Nanobody designs against a bS18 alanine N-acetyltransferase

The target was the [ribosomal protein bS18]-alanine N-acetyltransferase from Comamonadaceae.

Target sequence: MTEELLDSILTIENVAFTHPWSRGNFADALRSGYHAQVLLDGDTVLGYFVAMQILDEVHLLNLTVSPLHQGQGLARTLLGALCDWSRHTAHAQWLWLEVRESNQRARRLYEHYGFAQVGSRKKYYPVHHGERETAILMSMSLWP

Starting nanobody (VHH, 112 residues): EVQLVESGGGLVQAGGSLRLSCVASGIDVSKAFLAWYRQPPGNERDWVATIFRDRLWYADSVKGRFTVSRDNAKNTLYLQMNSLEPEDTATYYCWDVASNIWGQGTLVTVSS

A model of the two together, with the target as the first chain:
Amino acid sequence: MTEELLDSILTIENVAFTHPWSRGNFADALRSGYHAQVLLDGDTVLGYFVAMQILDEVHLLNLTVSPLHQGQGLARTLLGALCDWSRHTAHAQWLWLEVRESNQRARRLYEHYGFAQVGSRKKYYPVHHGERETAILMSMSLWP
Amino acid sequence: EVQLVESGGGLVQAGGSLRLSCVASGIDVSKAFLAWYRQPPGNERDWVATIFRDRLWYADSVKGRFTVSRDNAKNTLYLQMNSLEPEDTATYYCWDVASNIWGQGTLVTVSS
């Protein structure tokens, strides 16, 4: 993930989410040395992820597939790349993520991939009209 | 050869207390990533509580009433359940995240 790709990434991010990451959030992730990968078809961004490592834990902070290319297994492809990096480059033991309680599609995807709920954060995510939504904390072992 | 054995379930009246035990072998409870789940009759398993290192999480429905603790000498995880309600009726499972091994479960029935 490079500064040159940020315009394309932000175009996807702003369409894919009600509460998207800002350019500043992506720039801060790059400056902080977080791990980020972009899935490309030629010059076209299909999806991306951003993760950080703390000791033996890798935290998935953002995983996004372009709305134009959903339904093609690209989220699983991105998760595969994250797991491969986490196991073999980061040498981590644990993957962590947080997901909106209402996001059943993502929760089911993560469950089928090997994650399970291990916690929650009440009223963590903003929603419209002043309400907040619970975040579901999920984890999986990288080394069974 | 991770094994988890739950015990301590039974019949209790609403407002009562019960302590569940999960005796582990093949893992060190003091360092393990462990969770309690429950399955109400006719329903899916629901997450209850998790312990990982110095971090603890509780489901909103049990927060303030349930407490997770460990006895490292006995290699045992506990779930202390206070102020029990009929909706706490379920089979309770201990789960080791690393090995993906579940115990057999212990039935808790809370009568009104």
């Amino acid at each position: 993930m490079t500064e040159e790709l940020l315009d394309s990434i932000l175009t996807i991010e702003n369409v894919a989410f009600t509460h998207p990451w800002s350019r500043g959030n992506f720039a801060d992730a790059l400056r902080s040395g977080y791990h980020a990968q972009v899935l490309l078809d030629g010059d076209t961004v299909l999806g991306y992820f951003v993760a950080m490592q703390i000791l033996d834990e890798v935290h998935l902070l953002n995983l996004t597939v372009s709305p134009l290319h959903q339904g093609q297994g690209l989220a699983r492809t991105l998760l595969g790349a994250l797991c491969d990096w986490s196991r073999h480059t980061a040498h981590a033991q644990w993957l962590w993520l947080e997901v909106r309680e209402s996001n059943q599609r993502a929760r089911r995807l993560y469950e089928h991939y090997g994650f399970a709920q291990v916690g929650s954060r009440k009223k963590y995510y903003p929603v419209h009209h002043g309400e907040r939504e619970t975040a579901i904390l999920m984890s999986m072992s990288l080394w069974p | 050869e991770v094994q988890l054995v739950e015990s301590g379930g039974g019949l209790v009246q609403a407002g009562g207390s019960l302590r569940l035990s999960c005796v582990a072998s093949g893992i060190d409870v003091s360092k393990a990533f462990l969770a309690w789940y429950r399955q109400p009759p006719g329903n899916e398993r629901d997450w209850v509580a998790t312990i990982f290192r110095d971090r603890l999480w509780y489901a909103d429905s049990v927060k303030g009433r349930f407490t997770v603790s460990r006895d490292n000498a006995k290699n045992t995880l506990y779930l202390q359940m206070n102020s029990l309600e009929p909706e706490d009726t379920a089979t309770y499972y201990c789960w080791d995240v690393a090995s993906n091994i579940w115990g057999q479960g212990t039935l808790v029935t809370v009568s009104s």

The site lay mostly on strands, which supplied the target's Trp94, Trp96, Ala116 through Ser120, Leu137, Ser139, Ser141 and Glu57. Loops added Asp56, Lys122 and Pro144. Numbering is sequential along each chain and follows no antibody scheme.

All structures and effects came from comparing computed interfaces, and none was measured. Each design made replacements in the nanobody's parent sequence, the best so far, and was judged against it.

1. Phe52→Leu in CDR2 was paired with Ala98→Asp in CDR3. Phe52 had packed against the target's Trp94 and Trp96, and Ala98 against Trp94. The design was predicted to bind worse. It had no reliable pose, but losing an aromatic ring or placing a charge beside tryptophan could each have been costly.

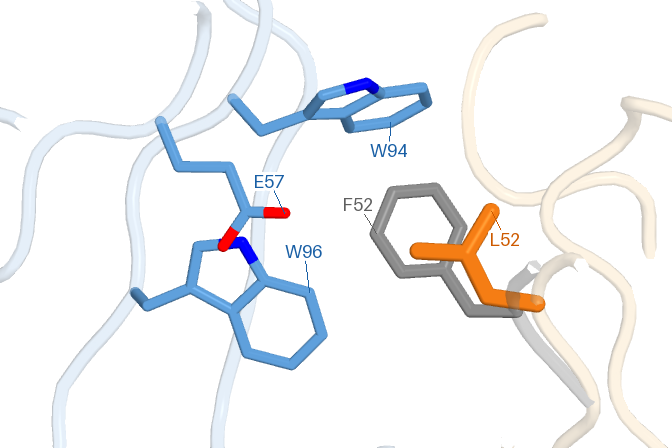
Phe52→Leu, laid onto the parent's pose near target Glu57, Trp94 and Trp96, with the old side chain gray, the new one orange and target residues blue. These views use one predicted model apiece and draw its polar contacts as dashes; some don't hold up in repeat predictions, and the text doesn't count them.

2. Arg53→Glu, Tyr58→Glu and Ala98→Phe came together. Arg53 had formed salt bridges with the target's Asp56 and Glu57, Tyr58 had grazed Ser120, and Ala98 had rested on Trp94. Predicted binding was worse, and the placement was uncertain. Glu53 may have repelled the acidic pair, though the replacements could not be separated.

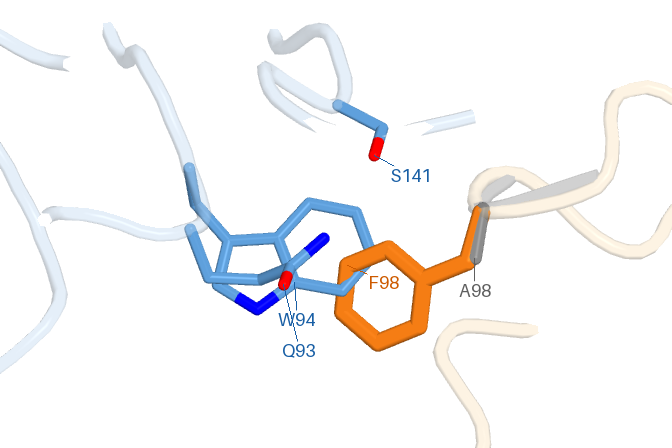
Ala98→Phe, laid onto the parent's pose near target Gln93, Trp94 and Ser141.

3. Ala98→Val alone enlarged the methyl group that lay against the target's Trp94. This design was predicted to bind worse and yielded no dependable pose. Two extra carbons were enough, suggesting little room at this position.

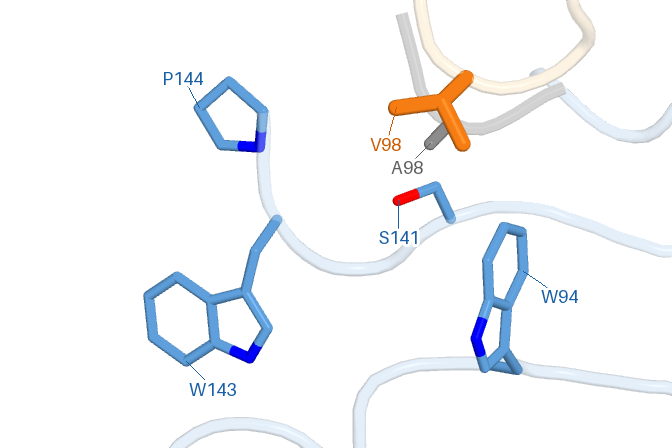
Ala98→Val near target Trp94, Ser141, Trp143 and Pro144.

4. Phe33→Ile in CDR1 joined Thr50→Ala and Phe52→Ser in CDR2. Both phenylalanines had packed on the target's two tryptophans, with Phe33 also reaching Val118 and Ser139. Thr50 had touched Val118 and hydrogen-bonded to its backbone. The prediction was for worse binding, with no clear pose. Removing two rings and that hydroxyl probably left too little to hold the site.

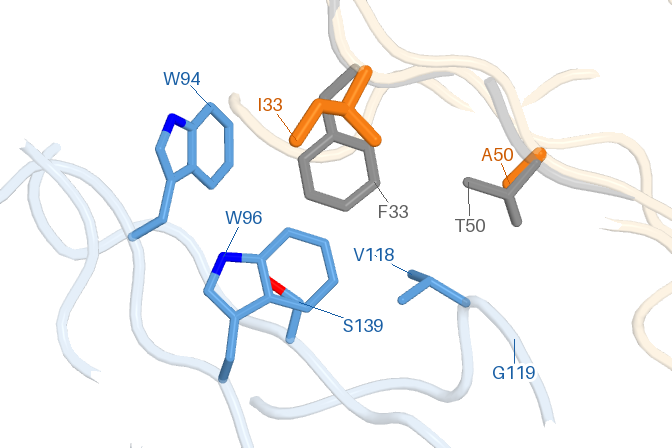
Phe33→Ile and Thr50→Ala, laid onto the parent's pose near target Trp94, Trp96, Val118 and Ser139.

5. Phe52→Tyr and Arg53→Asp altered neighbours that had engaged the target's tryptophans and its Asp56 and Glu57, respectively. The pair was predicted to bind worse, and its position remained unresolved. Tyrosine kept the ring, so charge reversal was the more obvious suspect, although the added hydroxyl might also have fitted poorly.

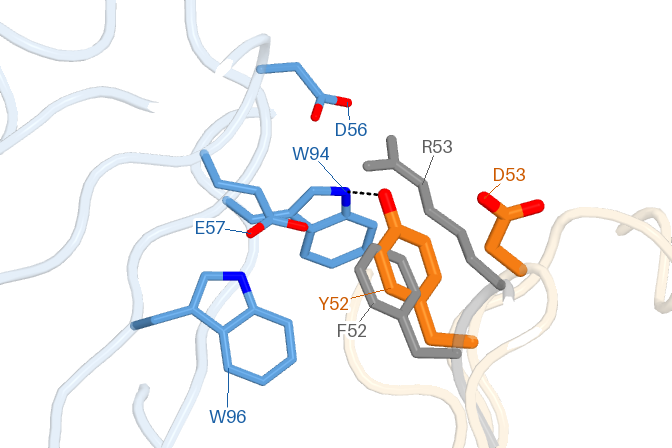
Phe52→Tyr and Arg53→Asp near target Asp56, Glu57, Trp94 and Trp96.

6. Phe52→Ile and Val97→Ala changed two contacts with the target's Trp94, the former also involving Trp96. Worse binding was predicted, without a trustworthy pose. Both side chains stayed nonpolar but shrank, perhaps leaving the broad tryptophan rings poorly covered.

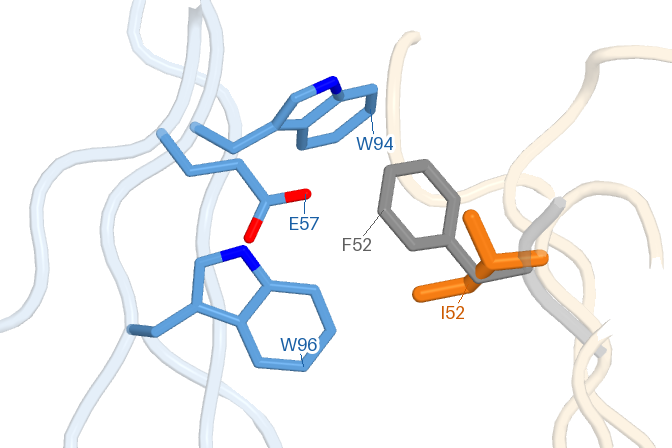
Phe52→Ile, laid onto the parent's pose near target Glu57, Trp94 and Trp96.

7. Tyr58→Trp enlarged a residue that had just brushed the target's Ser120, while Ala98→Gly removed a methyl group from Trp94. The design was predicted to bind worse. With no settled pose, contacts could not show which replacement was responsible.

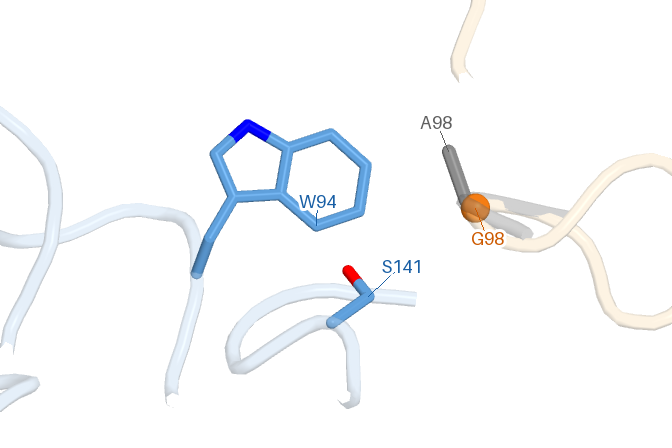
Ala98→Gly near target Trp94 and Ser141.

8. Arg53→Gln was combined with Tyr58→Trp, changing the partner of the target's Asp56 and Glu57 and the light contact with Ser120. Binding was predicted to be worse, and the pose was doubtful. Neutral glutamine could not form salt bridges, but Trp58, shared with design 7, was also a possible cause.

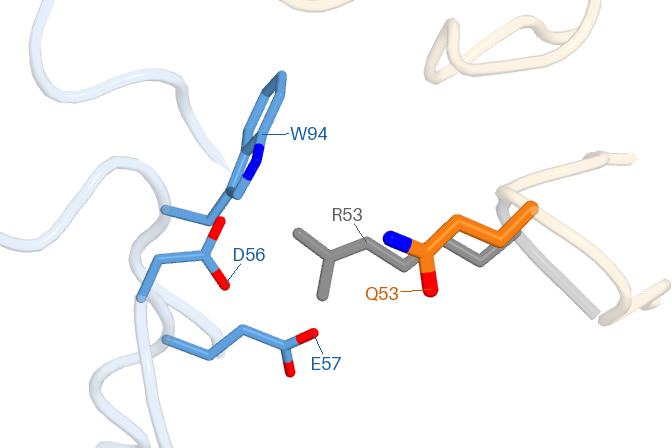
Arg53→Gln, laid onto the parent's pose near target Asp56, Glu57 and Trp94.

9. Asp28→Thr and Phe33→Met in CDR1 accompanied Val97→Ile in CDR3. Asp28 had made no stable contact, Phe33 had touched the target's Trp94, Trp96, Val118 and Ser139, and Val97 had touched Trp94. This design was predicted to bind far better and became the parent sequence. Met33 kept all four partners, Ile97 packed on Val118, and Thr28 stayed clear. The nanobody's Trp47 lost its hydrogen bond to the Val118 backbone. Flexible methionine and larger isoleucine may have fitted the nonpolar patch more closely, but no replacement was isolated.

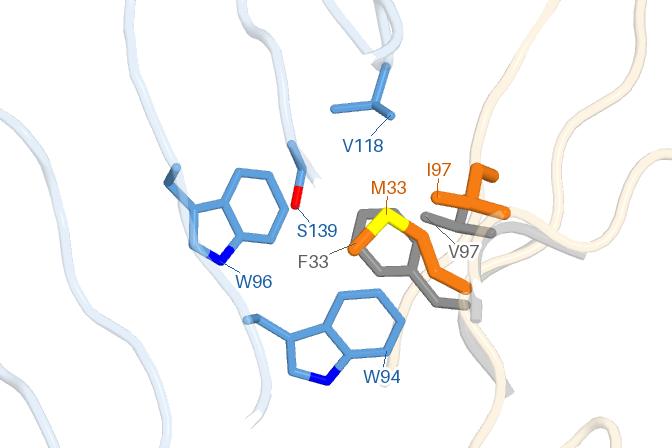
Phe33→Met and Val97→Ile near target Trp94, Trp96, Val118 and Ser139.

10. Thr50→Tyr, Phe52→Ala and Arg55→Thr reworked CDR2. The old residues had supplied, in order, a hydrogen bond to the target's Val118 backbone, packing on both tryptophans, and a salt bridge to Glu57. Predicted binding was far worse, and no credible pose emerged. Disturbing three kinds of interaction at once was the likely reason.

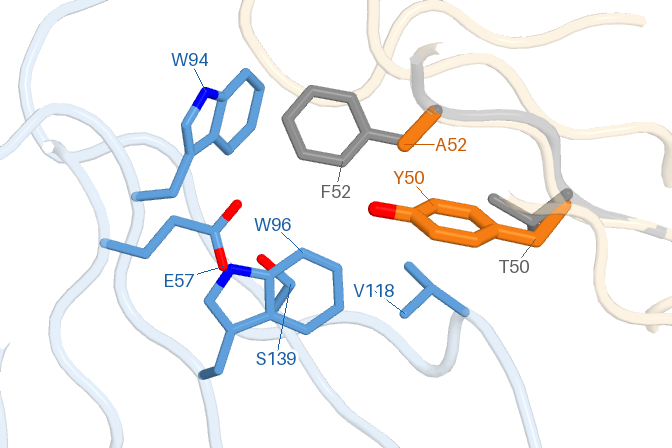
Thr50→Tyr and Phe52→Ala, laid onto the parent's pose near target Trp94, Trp96 and Val118.

11. Met33→Leu, Ile97→Val and Ala98→Gly were made together. Met33 had spanned the target's tryptophans, Val118 and Ser139, while Ile97 had touched Val118 and Ala98 had touched Trp94. The design was predicted to bind worse. Leu33 kept only the tryptophans, Val97 still met Val118, and Gly98 skimmed Trp94, Ser141 and Pro144. The nanobody's Trp47 regained its hydrogen bond, but reduced packing at position 33 may have outweighed this.

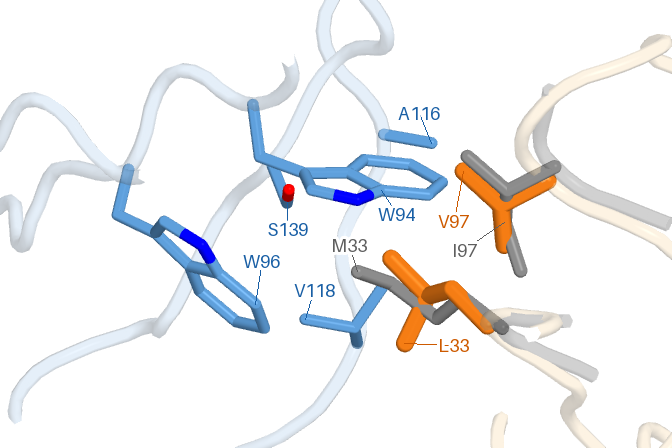
Met33→Leu and Ile97→Val near target Trp94, Trp96, Val118 and Ser139.

12. Ala98→Gly was paired with Ser99→Lys in CDR3. Ala98 had packed on the target's Trp94, whereas Ser99 had no lasting contact. Far better binding was predicted, and this became the parent sequence. Gly98 lightly touched Trp94, Ser141 and Pro144, while Lys99 found no steady partner. Glycine may have let the loop settle more comfortably. However, it had also appeared in designs 7 and 11 with other replacements, and lysine may have contributed indirectly.

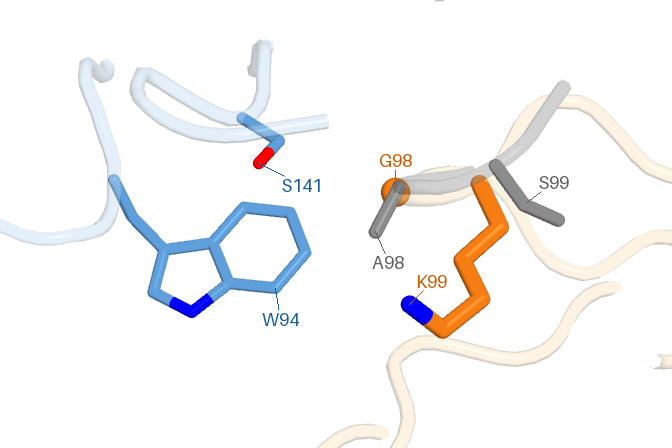
Ala98→Gly and Ser99→Lys, with target Trp94 and Ser141.

13. Met33→Phe and Gly98→Ser changed the residue spanning the target's nonpolar patch and the one skimming Trp94, Ser141 and Pro144. The result was predicted to bind far worse. Phe33 reached the same four residues as methionine, and Ser98 packed on Trp94. Lost contacts therefore offered little explanation; a rigid ring or crowding at position 98 may have spoiled the fit.

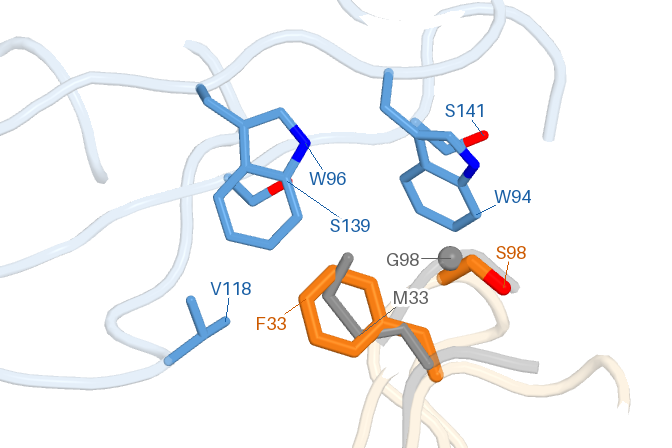
Met33→Phe and Gly98→Ser near target Trp94, Trp96, Val118, Ser139 and Ser141.

14. Thr50→Val, Arg53→Glu and Arg55→Pro replaced a hydrogen-bonding partner of the target's Val118 and both arginines facing its acidic pair. The design was predicted to bind far worse and could not be placed reliably. Valine lacked the hydroxyl, glutamate reversed a charge, and proline removed another while constraining the loop. Any of these could have contributed.

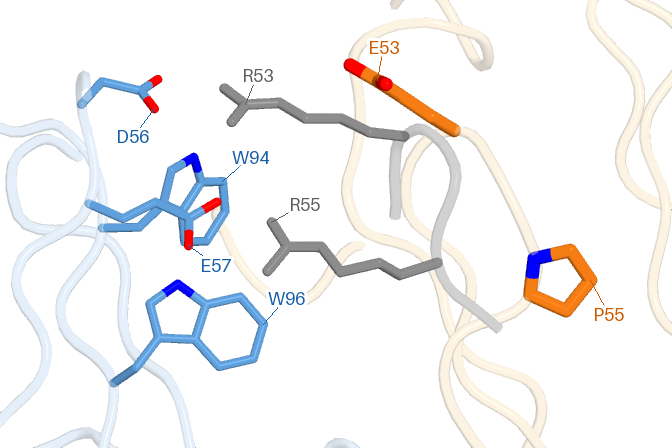
Arg53→Glu and Arg55→Pro, laid onto the parent's pose near target Asp56, Glu57, Trp94 and Trp96.

15. Thr50→Ser, Arg55→Phe and Ile97→Trp altered two contacts with the target's Val118 and a salt bridge to Glu57. The prediction was far worse binding, with an indeterminate pose. Serine retained a hydroxyl, so the lost charge or the bulk of Trp97 seemed likelier causes.

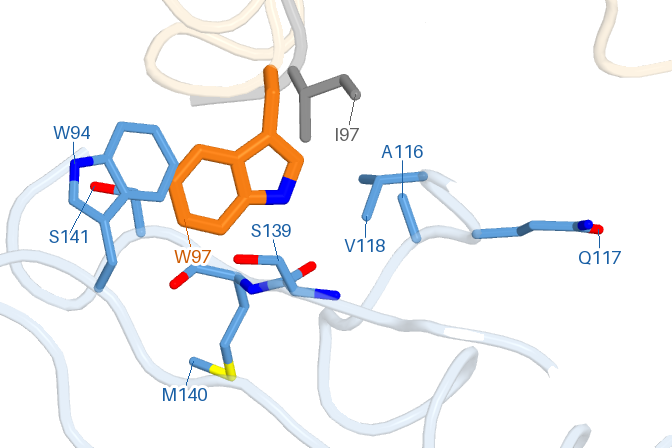
Ile97→Trp, laid onto the parent's pose near target Trp94, Ala116, Val118 and Ser139.

16. Met33→Leu was made alone, where methionine had touched the target's Trp94, Trp96, Val118 and Ser139. It was predicted to bind worse. Leu33 held only Trp94 and Val118, and the nanobody's Ile97 lost its packing on Val118. As in design 11, leucine covered less of the patch, suggesting that methionine's longer, unbranched chain suited it better.

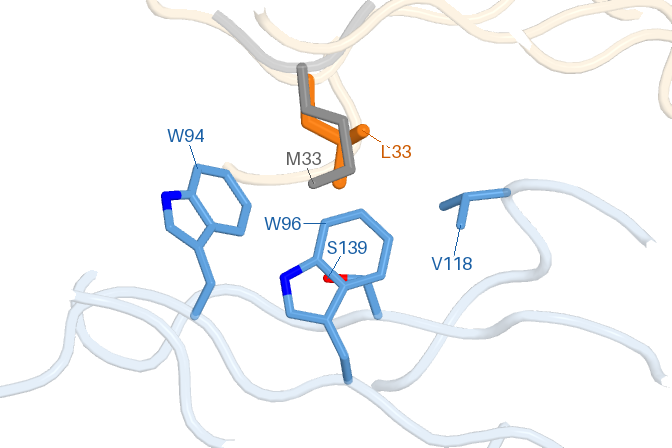
Met33→Leu near target Trp94, Trp96, Val118 and Ser139.

17. Arg55→Lys kept the positive charge of a residue that had paired with the target's Glu57. Predicted binding was worse. Lys55 made no persistent contact, and a salt bridge that the parent had between nanobody Asp60 and target Lys122 also disappeared. Arginine's reach and broad guanidinium group probably mattered in addition to its charge.

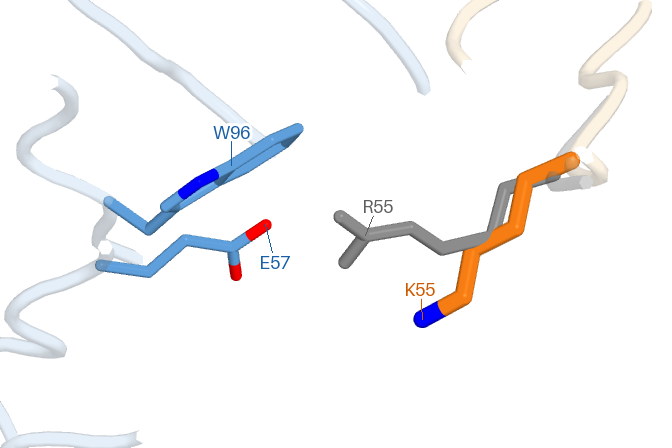
Arg55→Lys near target Glu57 and Trp96.

18. Trp95→Lys in CDR3 replaced a ring that had packed on the target's Ala116. The design was predicted to bind better and was kept. Lys95 only grazed Ala116, the nanobody's Trp47 regained its hydrogen bond to Val118, and the Asp60 salt bridge to Lys122 was lost. Removing bulk may have let the nanobody sit more closely against the strand, though these mixed changes did not fully explain the gain.

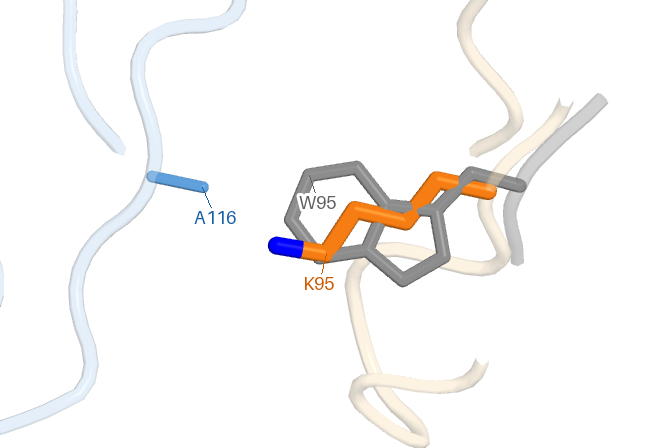
Trp95→Lys beside target Ala116.

Design 18 was the best overall, with a confidently modelled interface, and was predicted to bind far better than the start. It carried Asp28→Thr, Phe33→Met, Trp95→Lys, Val97→Ile, Ala98→Gly and Ser99→Lys.

Final sequence: EVQLVESGGGLVQAGGSLRLSCVASGITVSKAMLAWYRQPPGNERDWVATIFRDRLWYADSVKGRFTVSRDNAKNTLYLQMNSLEPEDTATYYCKDIGKNIWGQGTLVTVSS

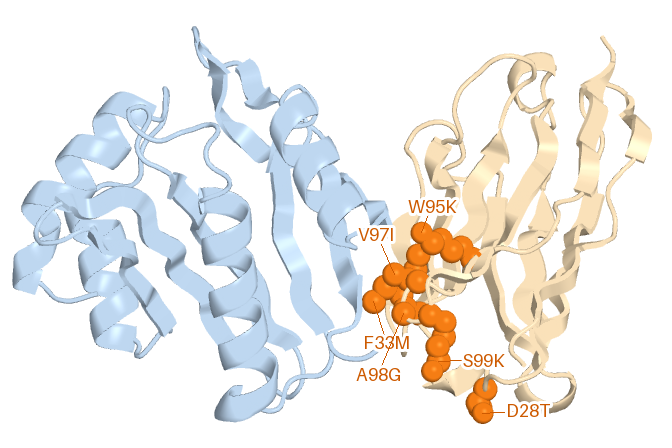
The final complex, with the target pale blue, the nanobody pale orange and side chains that differ from the start as orange spheres.

The predictions favored nonpolar coverage of the target's Trp94, Trp96 and Val118, supplied by the nanobody's flexible Met33, aromatic Phe52 and Trp57, and aliphatic Ile97. The nanobody's Tyr37, Trp47 and Thr50 added hydrogen bonds to the backbone of target Gln117 and Val118, while Arg53 and Arg55 met the acidic patch of Asp56 and Glu57. Positions 37, 47 and 57 were never varied, and 50, 52 and 53 changed only in combinations, so their individual needs remained less certain.

In CDR3, the predictions favored lysine over tryptophan at 95, and glycine at 98 together with lysine at 99. They argued against leucine at 33, lysine at 55 and valine at 98. More tentatively, they disfavored other bulky residues at 98, losing the ring at 52, and acidic or neutral residues in place of either CDR2 arginine.